The target was a nitroreductase family deazaflavin-dependent oxidoreductase.

Target sequence: MNEYKDFNKQLIAEFRANGGKITSGQFAGAPLILLTTVGAKSGQPHTSPVAYIPDGDRILIVASKAGAPTHPDWYHNLVANPRVTVELGSERFEAQATVPQGEERDRLFNHIVSQMSGFGEYQKNTTRIIPVVVLERIK

Starting minibinder sequence: DDDGDDGEEEEELRHLQDIMLSFMNERMMRRQLRKLLRKARNGKASRVEIFMIRALRKILRIARRRRRQ

Folding the sequences together gives this model.
Amino acid sequence: MNEYKDFNKQLIAEFRANGGKITSGQFAGAPLILLTTVGAKSGQPHTSPVAYIPDGDRILIVASKAGAPTHPDWYHNLVANPRVTVELGSERFEAQATVPQGEERDRLFNHIVSQMSGFGEYQKNTTRIIPVVVLERIK
Amino acid sequence: DDDGDDGEEEEELRHLQDIMLSFMNERMMRRQLRKLLRKARNGKASRVEIFMIRALRKILRIARRRRRQ
Repeated sequence: MNEYKDFNKQLIAEFRANGGKITSGQFAGAPLILLTTVGAKSGQPHTSPVAYIPDGDRILIVASKAGAPTHPDWYHNLVANPRVTVELGSERFEAQATVPQGEERDRLFNHIVSQMSGFGEYQKNTTRIIPVVVLERIK
Repeated sequence: DDDGDDGEEEEELRHLQDIMLSFMNERMMRRQLRKLLRKARNGKASRVEIFMIRALRKILRIARRRRRQ
């Protein structure tokens, strides 16, 4: 029984079928990209739908994992190999992932919380510094 | 898929929480939960929809605790 794996497969399929828009069903209106990272151990591609915020030409994502004490697997993967693939809307492109530190991370995290206020509680629930990841297209 | 792999399920539940919280406020989540619970009571909820009920209840339980503090 793989009910939780079905969730990701369904969301990826809807994203791709609808030009990157989730227009019906329970996730209608979700602001998503598909992020493909290279597995840090396996070397194989792994694709995850991830909520994002545009920041000019940059894309911001947050390794929140609902405030868990450990980072999500996709974060570990992009630290090991920061050249990732992004699907956004109907586009597919490669991007360079960077992980700002210190004051820059704090400014970006606060910006994300201003747009997605529910994320504000996550940092309070863990001692882990929840990373912000900046994705920039490789032209 | 394996016996005792609760870690993978929990990670996926947390992933779903992040996605829902990215675009839904508390009122929207309550409305959605009510709809899904009706489907589940009628035997019509999919496996994904059952998983979504779990995520919504977890988020809404946390929101209630915040208001009491």

All structures and outcomes here are computed predictions, not laboratory measurements.

## Candidate 1: Gly4Glu

Gly4Glu was flagged as making little difference to predicted affinity. Position 4 lay in a loop near the binder's amino terminus, where neither glycine nor glutamate kept up any contact with the target. The added charge presumably had nothing to act on, and the starting design remained the parent sequence.

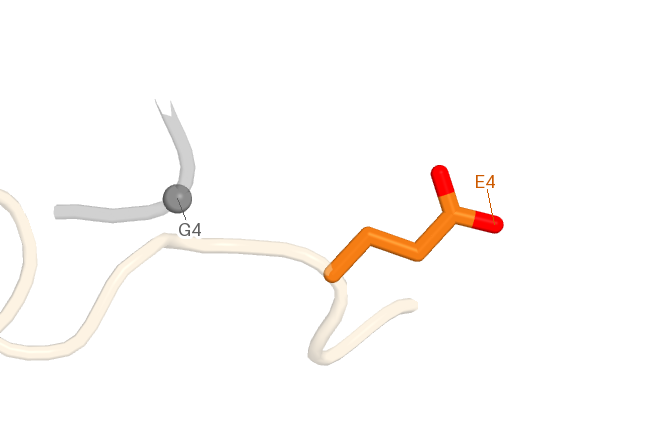
Gly4Glu, with the old binder laid onto the new pose, the old residue gray and the new one orange; target residues, blue in close-ups, are too distant to appear. The close-ups each come from a single predicted structure, whose polar contacts are dashed; the text goes by what most predictions agree on, which may be fewer bonds.

## Candidate 2: Leu16Ala

The Leu16Ala form of the binder was predicted to grip the target less tightly than the parent sequence. Leu16, on the first helix, had rested against the target's Phe7 and Phe27, a natural setting for a large aliphatic side chain. With alanine the binder could not be placed reliably, probably because a methyl group left too much space between those rings. Leucine stayed.

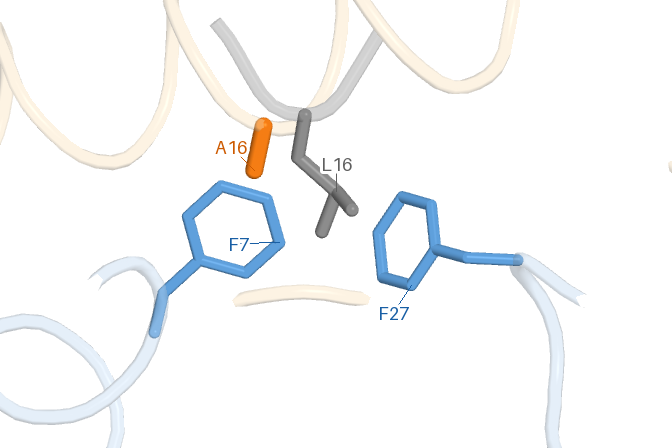
Leu16Ala beside the target's Phe7 and Phe27.

## Candidate 3: Glu49Gln

Predicted binding after Glu49Gln was about the same. Glu49, on the third helix, only grazed the target's Gln26, and glutamine did likewise, so the charge seemed unimportant here. Elsewhere, binder Glu11 came against target Asp73, and binder His15 lost its hydrogen bond to target Asn8. The change was not kept.

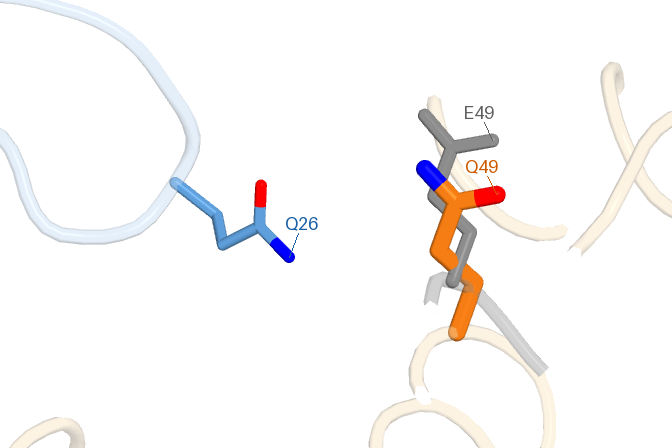
Glu49Gln near the target's Gln26, with the old binder laid onto the new pose.

## Candidate 4: Arg14Met

Arg14Met left modelled binding essentially unchanged. On the first helix, Arg14 lay along the target loop carrying Lys65, Ala66 and Ala68, and methionine touched the same residues. That suggested that a long, flexible side chain mattered more than a positive charge in this pose. Other contacts shifted, including a new hydrogen bond from binder Gln17 to target Tyr122, but the parent sequence stood.

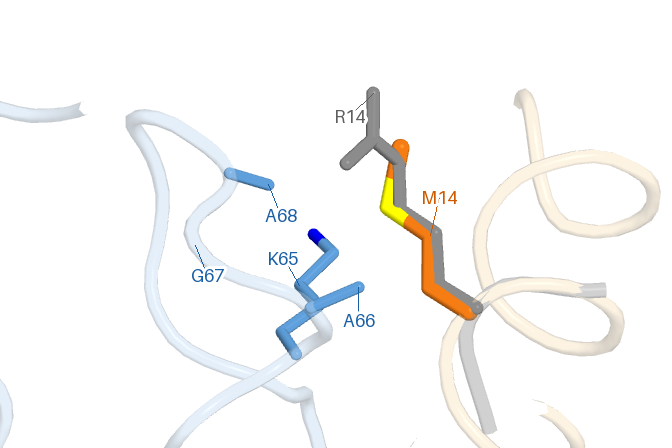
Arg14Met along the target's Lys65, Ala66, Gly67 and Ala68.

## Candidate 5: Met52Arg

Following Met52Arg, the target was expected to be bound less well than by the parent sequence. Met52 had reached from the third helix to the target's Gln26 and Phe27. The arginine variant gave no trustworthy arrangement to inspect, but a bulky charged group plausibly fitted poorly where a nonpolar one had been. Methionine was retained.

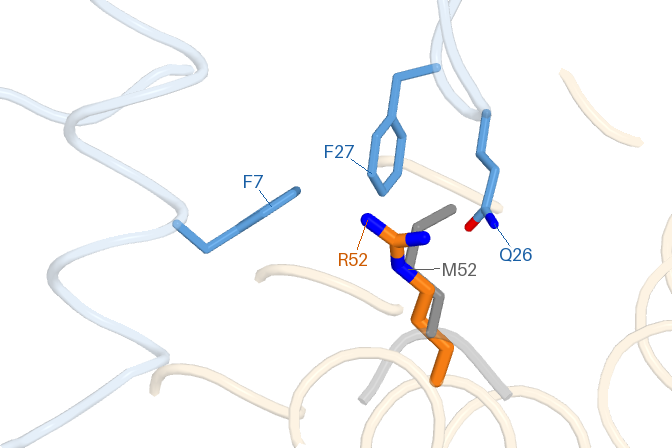
Met52Arg with the target's Phe7, Gln26 and Phe27.

## Candidate 6: Arg47Val

The prediction flagged Arg47Val as roughly neutral for affinity. Arg47, on the third helix, leaned on the target's Glu3, and valine preserved that contact. Arginine and glutamate can form a salt bridge, but this pair had not done so in the parent sequence, which may be why the charge was dispensable. The change was not carried forward.

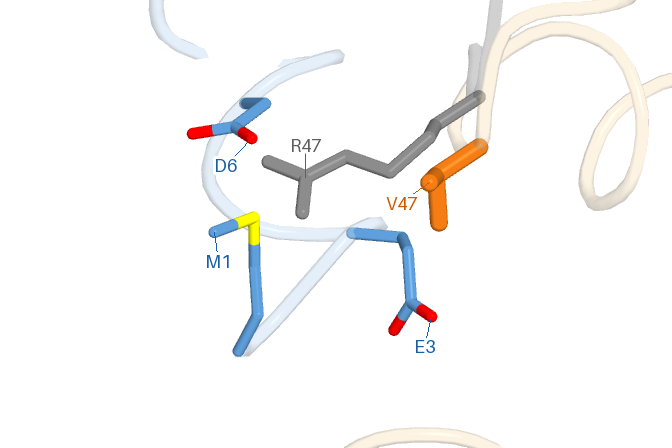
Arg47Val near the target's Met1, Glu3 and Asp6.

## Candidate 7: Ser22Asn

The Ser22Asn form was modelled as holding the target less tightly. Ser22, on the first helix, had sat against the target's Pro31 and Met116, and with asparagine the binder's placement became uncertain. A larger polar group may have crowded these nonpolar neighbours without finding a hydrogen-bonding partner. Serine stayed.

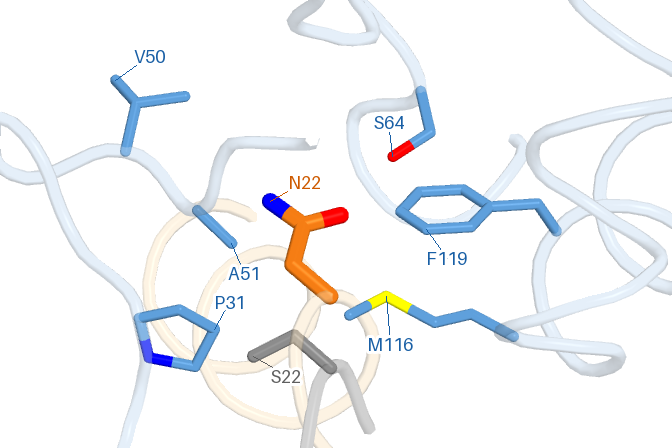
Ser22Asn among the target's Pro31, Val50, Ala51, Ser64, Met116 and Phe119.

## Candidate 8: Leu21Val

Computed binding after Leu21Val was much the same. Leu21, on the first helix, covered Gly118, Phe119 and Tyr122 on a target helix. The shorter valine still met Gly118 and Phe119 but no longer reached Tyr122, so leucine's full bulk appeared unnecessary. The parent sequence was left as it was.

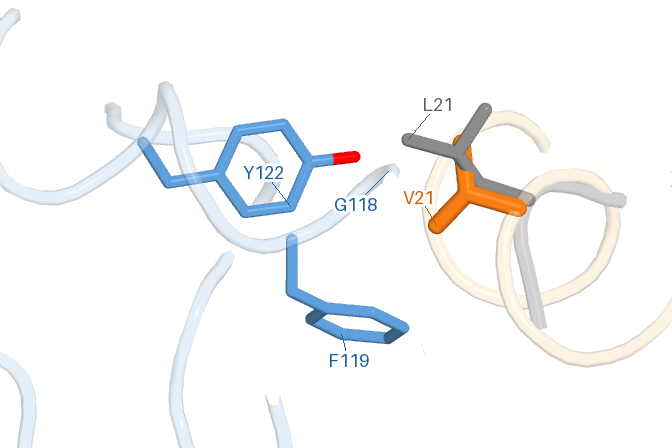
Leu21Val facing the target's Gly118, Phe119 and Tyr122.

## Candidate 9: Gln32Ser

Gln32Ser left predicted binding about where it had been. Gln32, on the second helix, made a hydrogen bond to the target's Gln26, and serine made one too, which probably explains the tolerance. Binder Glu8 also gained a contact with target Lys5, without evident benefit. The change was not adopted.

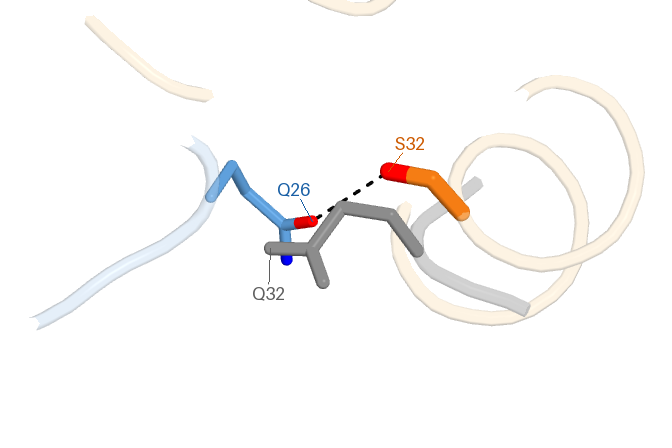
Gln32Ser beside the target's Gln26.

## Candidate 10: Asp18Pro

Following Asp18Pro, the target was predicted to be bound more weakly than by the parent sequence. From the first helix, Asp18 had made hydrogen bonds to the target's Ser64 and Tyr122 and to the backbone of Lys65 and Ala66, while touching Lys65, Phe119 and Tyr122. Proline has no equivalent of the carboxylate and also tends to break helices. Either defect could explain why no dependable complex emerged, and aspartate was kept.

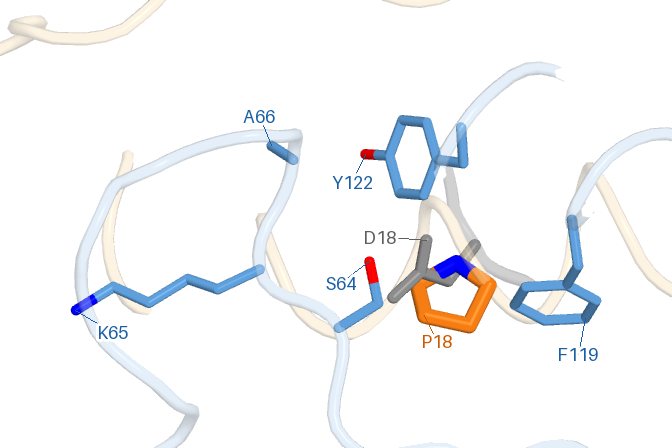
Asp18Pro with the target's Ser64, Lys65, Ala66, Phe119 and Tyr122.

## Candidate 11: Leu21Thr

Leu21Thr was flagged for a large gain in predicted affinity. Threonine kept leucine's contacts with the target's Gly118, Phe119 and Tyr122 and added a hydrogen bond to Tyr122. Valine, which has nearly the same shape, had been neutral at this first-helix position, so the hydroxyl was a likelier cause than the smaller size.

Binder Asp18 meanwhile gave up its own hydrogen bond to Tyr122, so the target's tyrosine in effect changed partners. Binder Phe51 gained contact with target Phe7, and binder Phe23 lost contact with target Pro31. This candidate became the parent sequence.

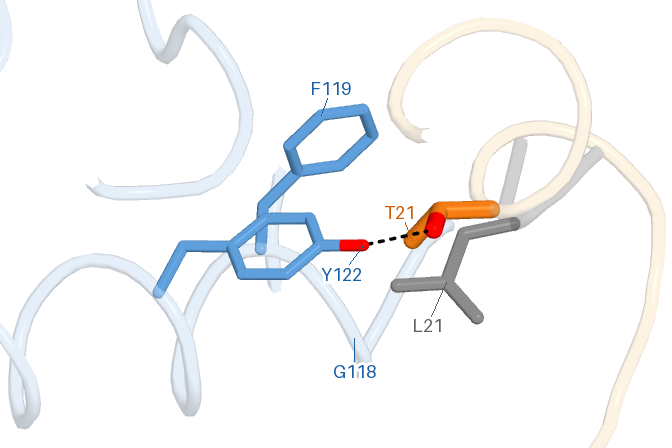
Leu21Thr facing the target's Gly118, Phe119 and Tyr122.

## Candidate 12: Asp18Pro

The Asp18Pro form of the new parent sequence was predicted to grip the target far less tightly. Although no longer bonded to the target's Tyr122, Asp18 had still held Ser64 and the backbone of Lys65 and Ala66 through hydrogen bonds, and had touched Phe119. Proline again left the pose unresolved. Binder Thr21 apparently could not compensate for losing that network or disturbing the helix, and the change was dropped.

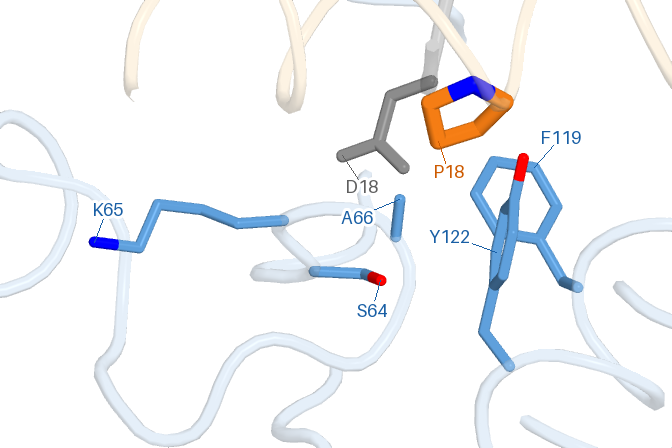
Asp18Pro amid the target's Ser64, Lys65, Ala66, Phe119 and Tyr122.

## Candidate 13: Glu12Ser

Modelled binding after Glu12Ser was weaker. In the parent sequence, Glu12 on the first helix lay against the target's Tyr4 and made a hydrogen bond to Asn8. Serine kept the tyrosine contact but lost the bond, probably for lack of reach. The bond from binder His15 to target Asn8 and a salt bridge from binder Glu8 to target Lys5 also went, suggesting a looser hold on the target's amino-terminal helix. Glutamate was retained.

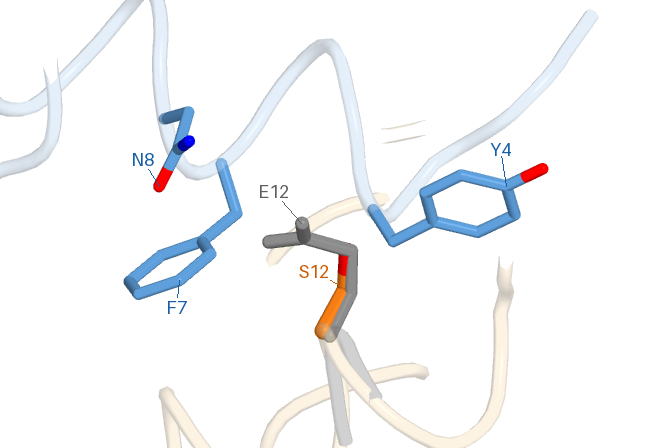
Glu12Ser beside the target's Tyr4, Phe7 and Asn8.

## Candidate 14: Phe51Met

Phe51Met left computed binding largely unchanged. Phe51, on the third helix, rested on the target's Tyr4 and Phe7, and methionine reached both. A sizeable hydrophobic side chain seemed sufficient against these rings, whether or not it was itself aromatic. The parent sequence kept its phenylalanine.

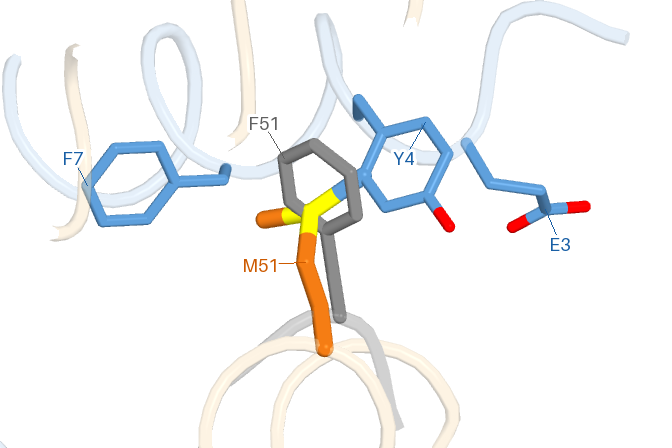
Phe51Met near the target's Glu3, Tyr4 and Phe7.

## Candidate 15: Arg14Leu

Following Arg14Leu, the target was expected to be held less well than by the parent sequence. Arg14 on the first helix had by now added a hydrogen bond to the backbone of target Ala66, alongside its contacts with Lys65, Ala66 and Ala68. Leucine lost both the bond and the Ala68 contact. Methionine had reached Ala68 and been tolerated, so leucine's shorter, branched shape may have been the problem, although methionine was tested in a parent that lacked the hydrogen bond. Arginine stayed.

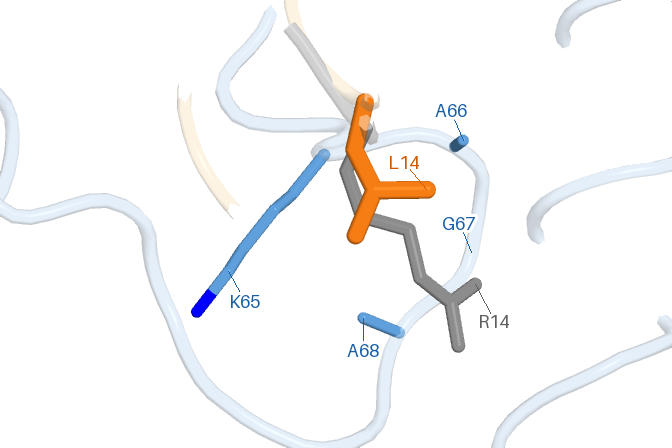
Arg14Leu along the target's Lys65, Ala66, Gly67 and Ala68.

## Candidate 16: Leu16Val

Leu16Val was flagged for a large loss in predicted affinity. Valine still touched the target's Phe7 and Phe27, so its list of partners did not explain the drop. Elsewhere, among other shifts, binder Glu8 lost its contact with target Tyr4 and its salt bridge to Lys5. Together with the alanine result, this suggested that the first helix needed leucine's length to fit snugly against the two rings. The change was discarded.

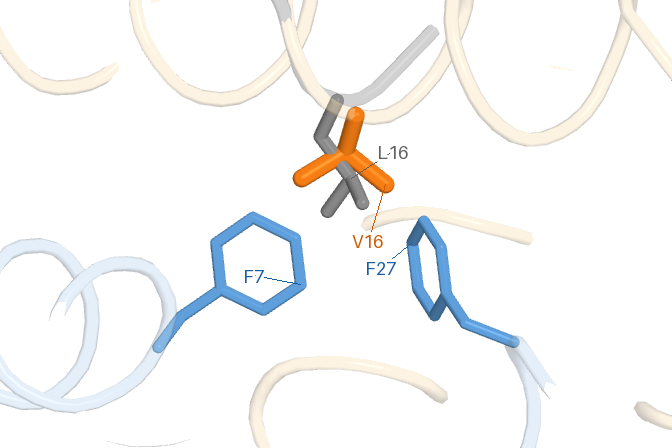
Leu16Val beside the target's Phe7 and Phe27.

## Candidate 17: Gln17Arg

The Gln17Arg form was computed to grip the target less tightly. At this first-helix position both residues touched the target's Ala66, leaving no direct explanation. Next door, however, binder Asp18 stopped packing against target Ser64 and Phe119 and engaged Tyr122 again, so arginine may have disturbed the local fit. The bond from binder His15 to target Asn8 also disappeared, but neutral candidates had lost it too. Glutamine was kept.

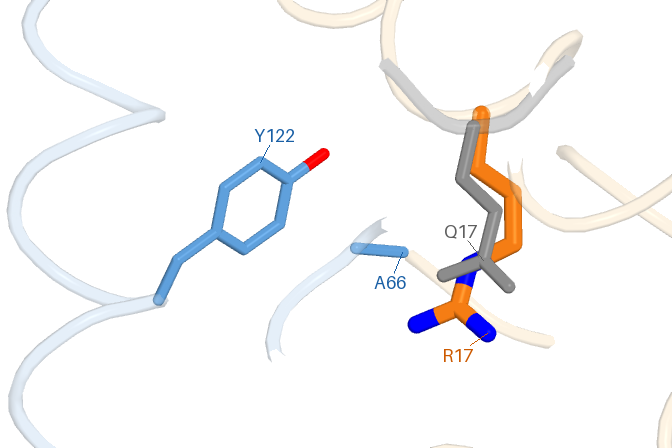
Gln17Arg near the target's Ala66 and Tyr122.

## Candidate 18: Arg66Ala

Predicted binding after Arg66Ala was stronger. Near the end of the binder's third helix, Arg66 had formed a salt bridge with the target's Glu121 but also sat close to the positively charged Lys124. Alanine packed against both target residues. Binder Ile62 gained contact with target Asn125, while binder Val48 lost contact with target Phe7. Relief of repulsion and a closer fit between the helices plausibly outweighed the lost salt bridge. This candidate, which retained Leu21Thr, became the parent sequence.

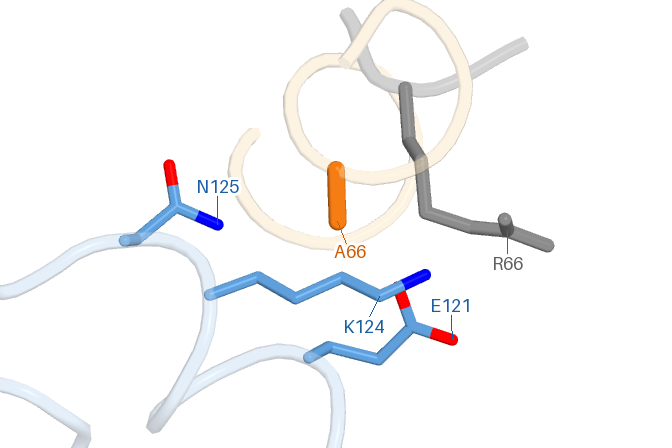
Arg66Ala facing the target's Glu121, Lys124 and Asn125.

## Candidate 19: Gly4Glu

Gly4Glu left predicted binding about equal to that of the updated parent sequence. As before, neither residue at this loop position made a lasting contact with the target, and the change was not kept.

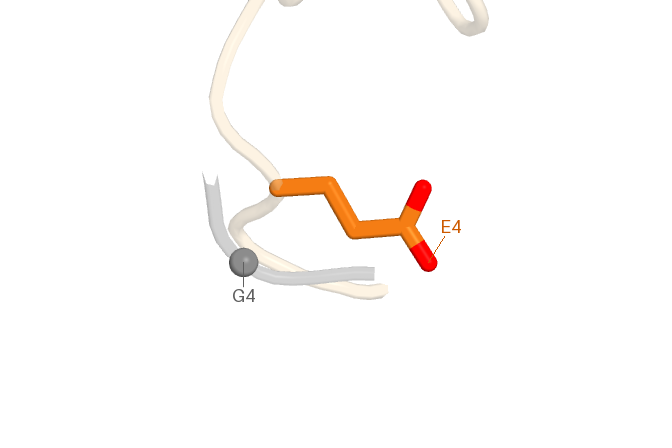
Gly4Glu, with the old binder laid onto the new pose and no target residue near enough to draw.

## The resulting design

The best design combined Leu21Thr/Arg66Ala. It was predicted to bind far better than the starting design, and its interface was modelled with confidence.

Final sequence: DDDGDDGEEEEELRHLQDIMTSFMNERMMRRQLRKLLRKARNGKASRVEIFMIRALRKILRIARRARRQ

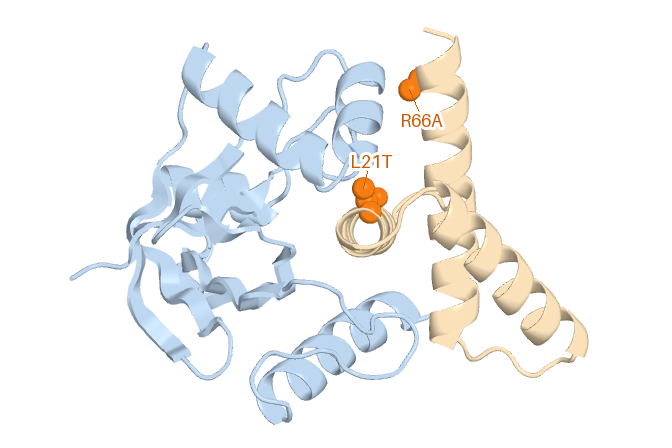
The whole final complex, with the target pale blue, the binder pale orange and the side chains from Leu21Thr/Arg66Ala as orange spheres.

## What this target wants from a binder

The predictions favored an interface carried mainly by the binder's first helix. Its hydrophobic part gathered Leu16, Ile19 and Phe23 around the target's Phe27, with Leu16 also meeting target Phe7. Of these binder positions only 16 was varied, and leucine was preferred to both smaller replacements.

For the polar part, they favored binder Asp18 bonded to the target's Ser64 and adjacent backbone, and a small hydroxyl-bearing residue, threonine, at position 21 to bond with target Tyr122. Long side chains suited binder position 12, where glutamate reached target Asn8, and position 14, where arginine extended to target Ala68. The small Ser22 suited the space beside target Pro31 and Met116.

On the third helix, the predictions accepted phenylalanine or methionine at position 51 and preferred methionine to arginine at 52. At 66 they favored alanine, facing a patch where the target presented both a negative and a positive charge. Binder positions 4, 32, 47 and 49 were indifferent to the replacements tried.

The changes to avoid, by these predictions, were proline at 18, alanine or valine at 16, serine at 12, leucine at 14, asparagine at 22, and arginine at 17, 52 or 66.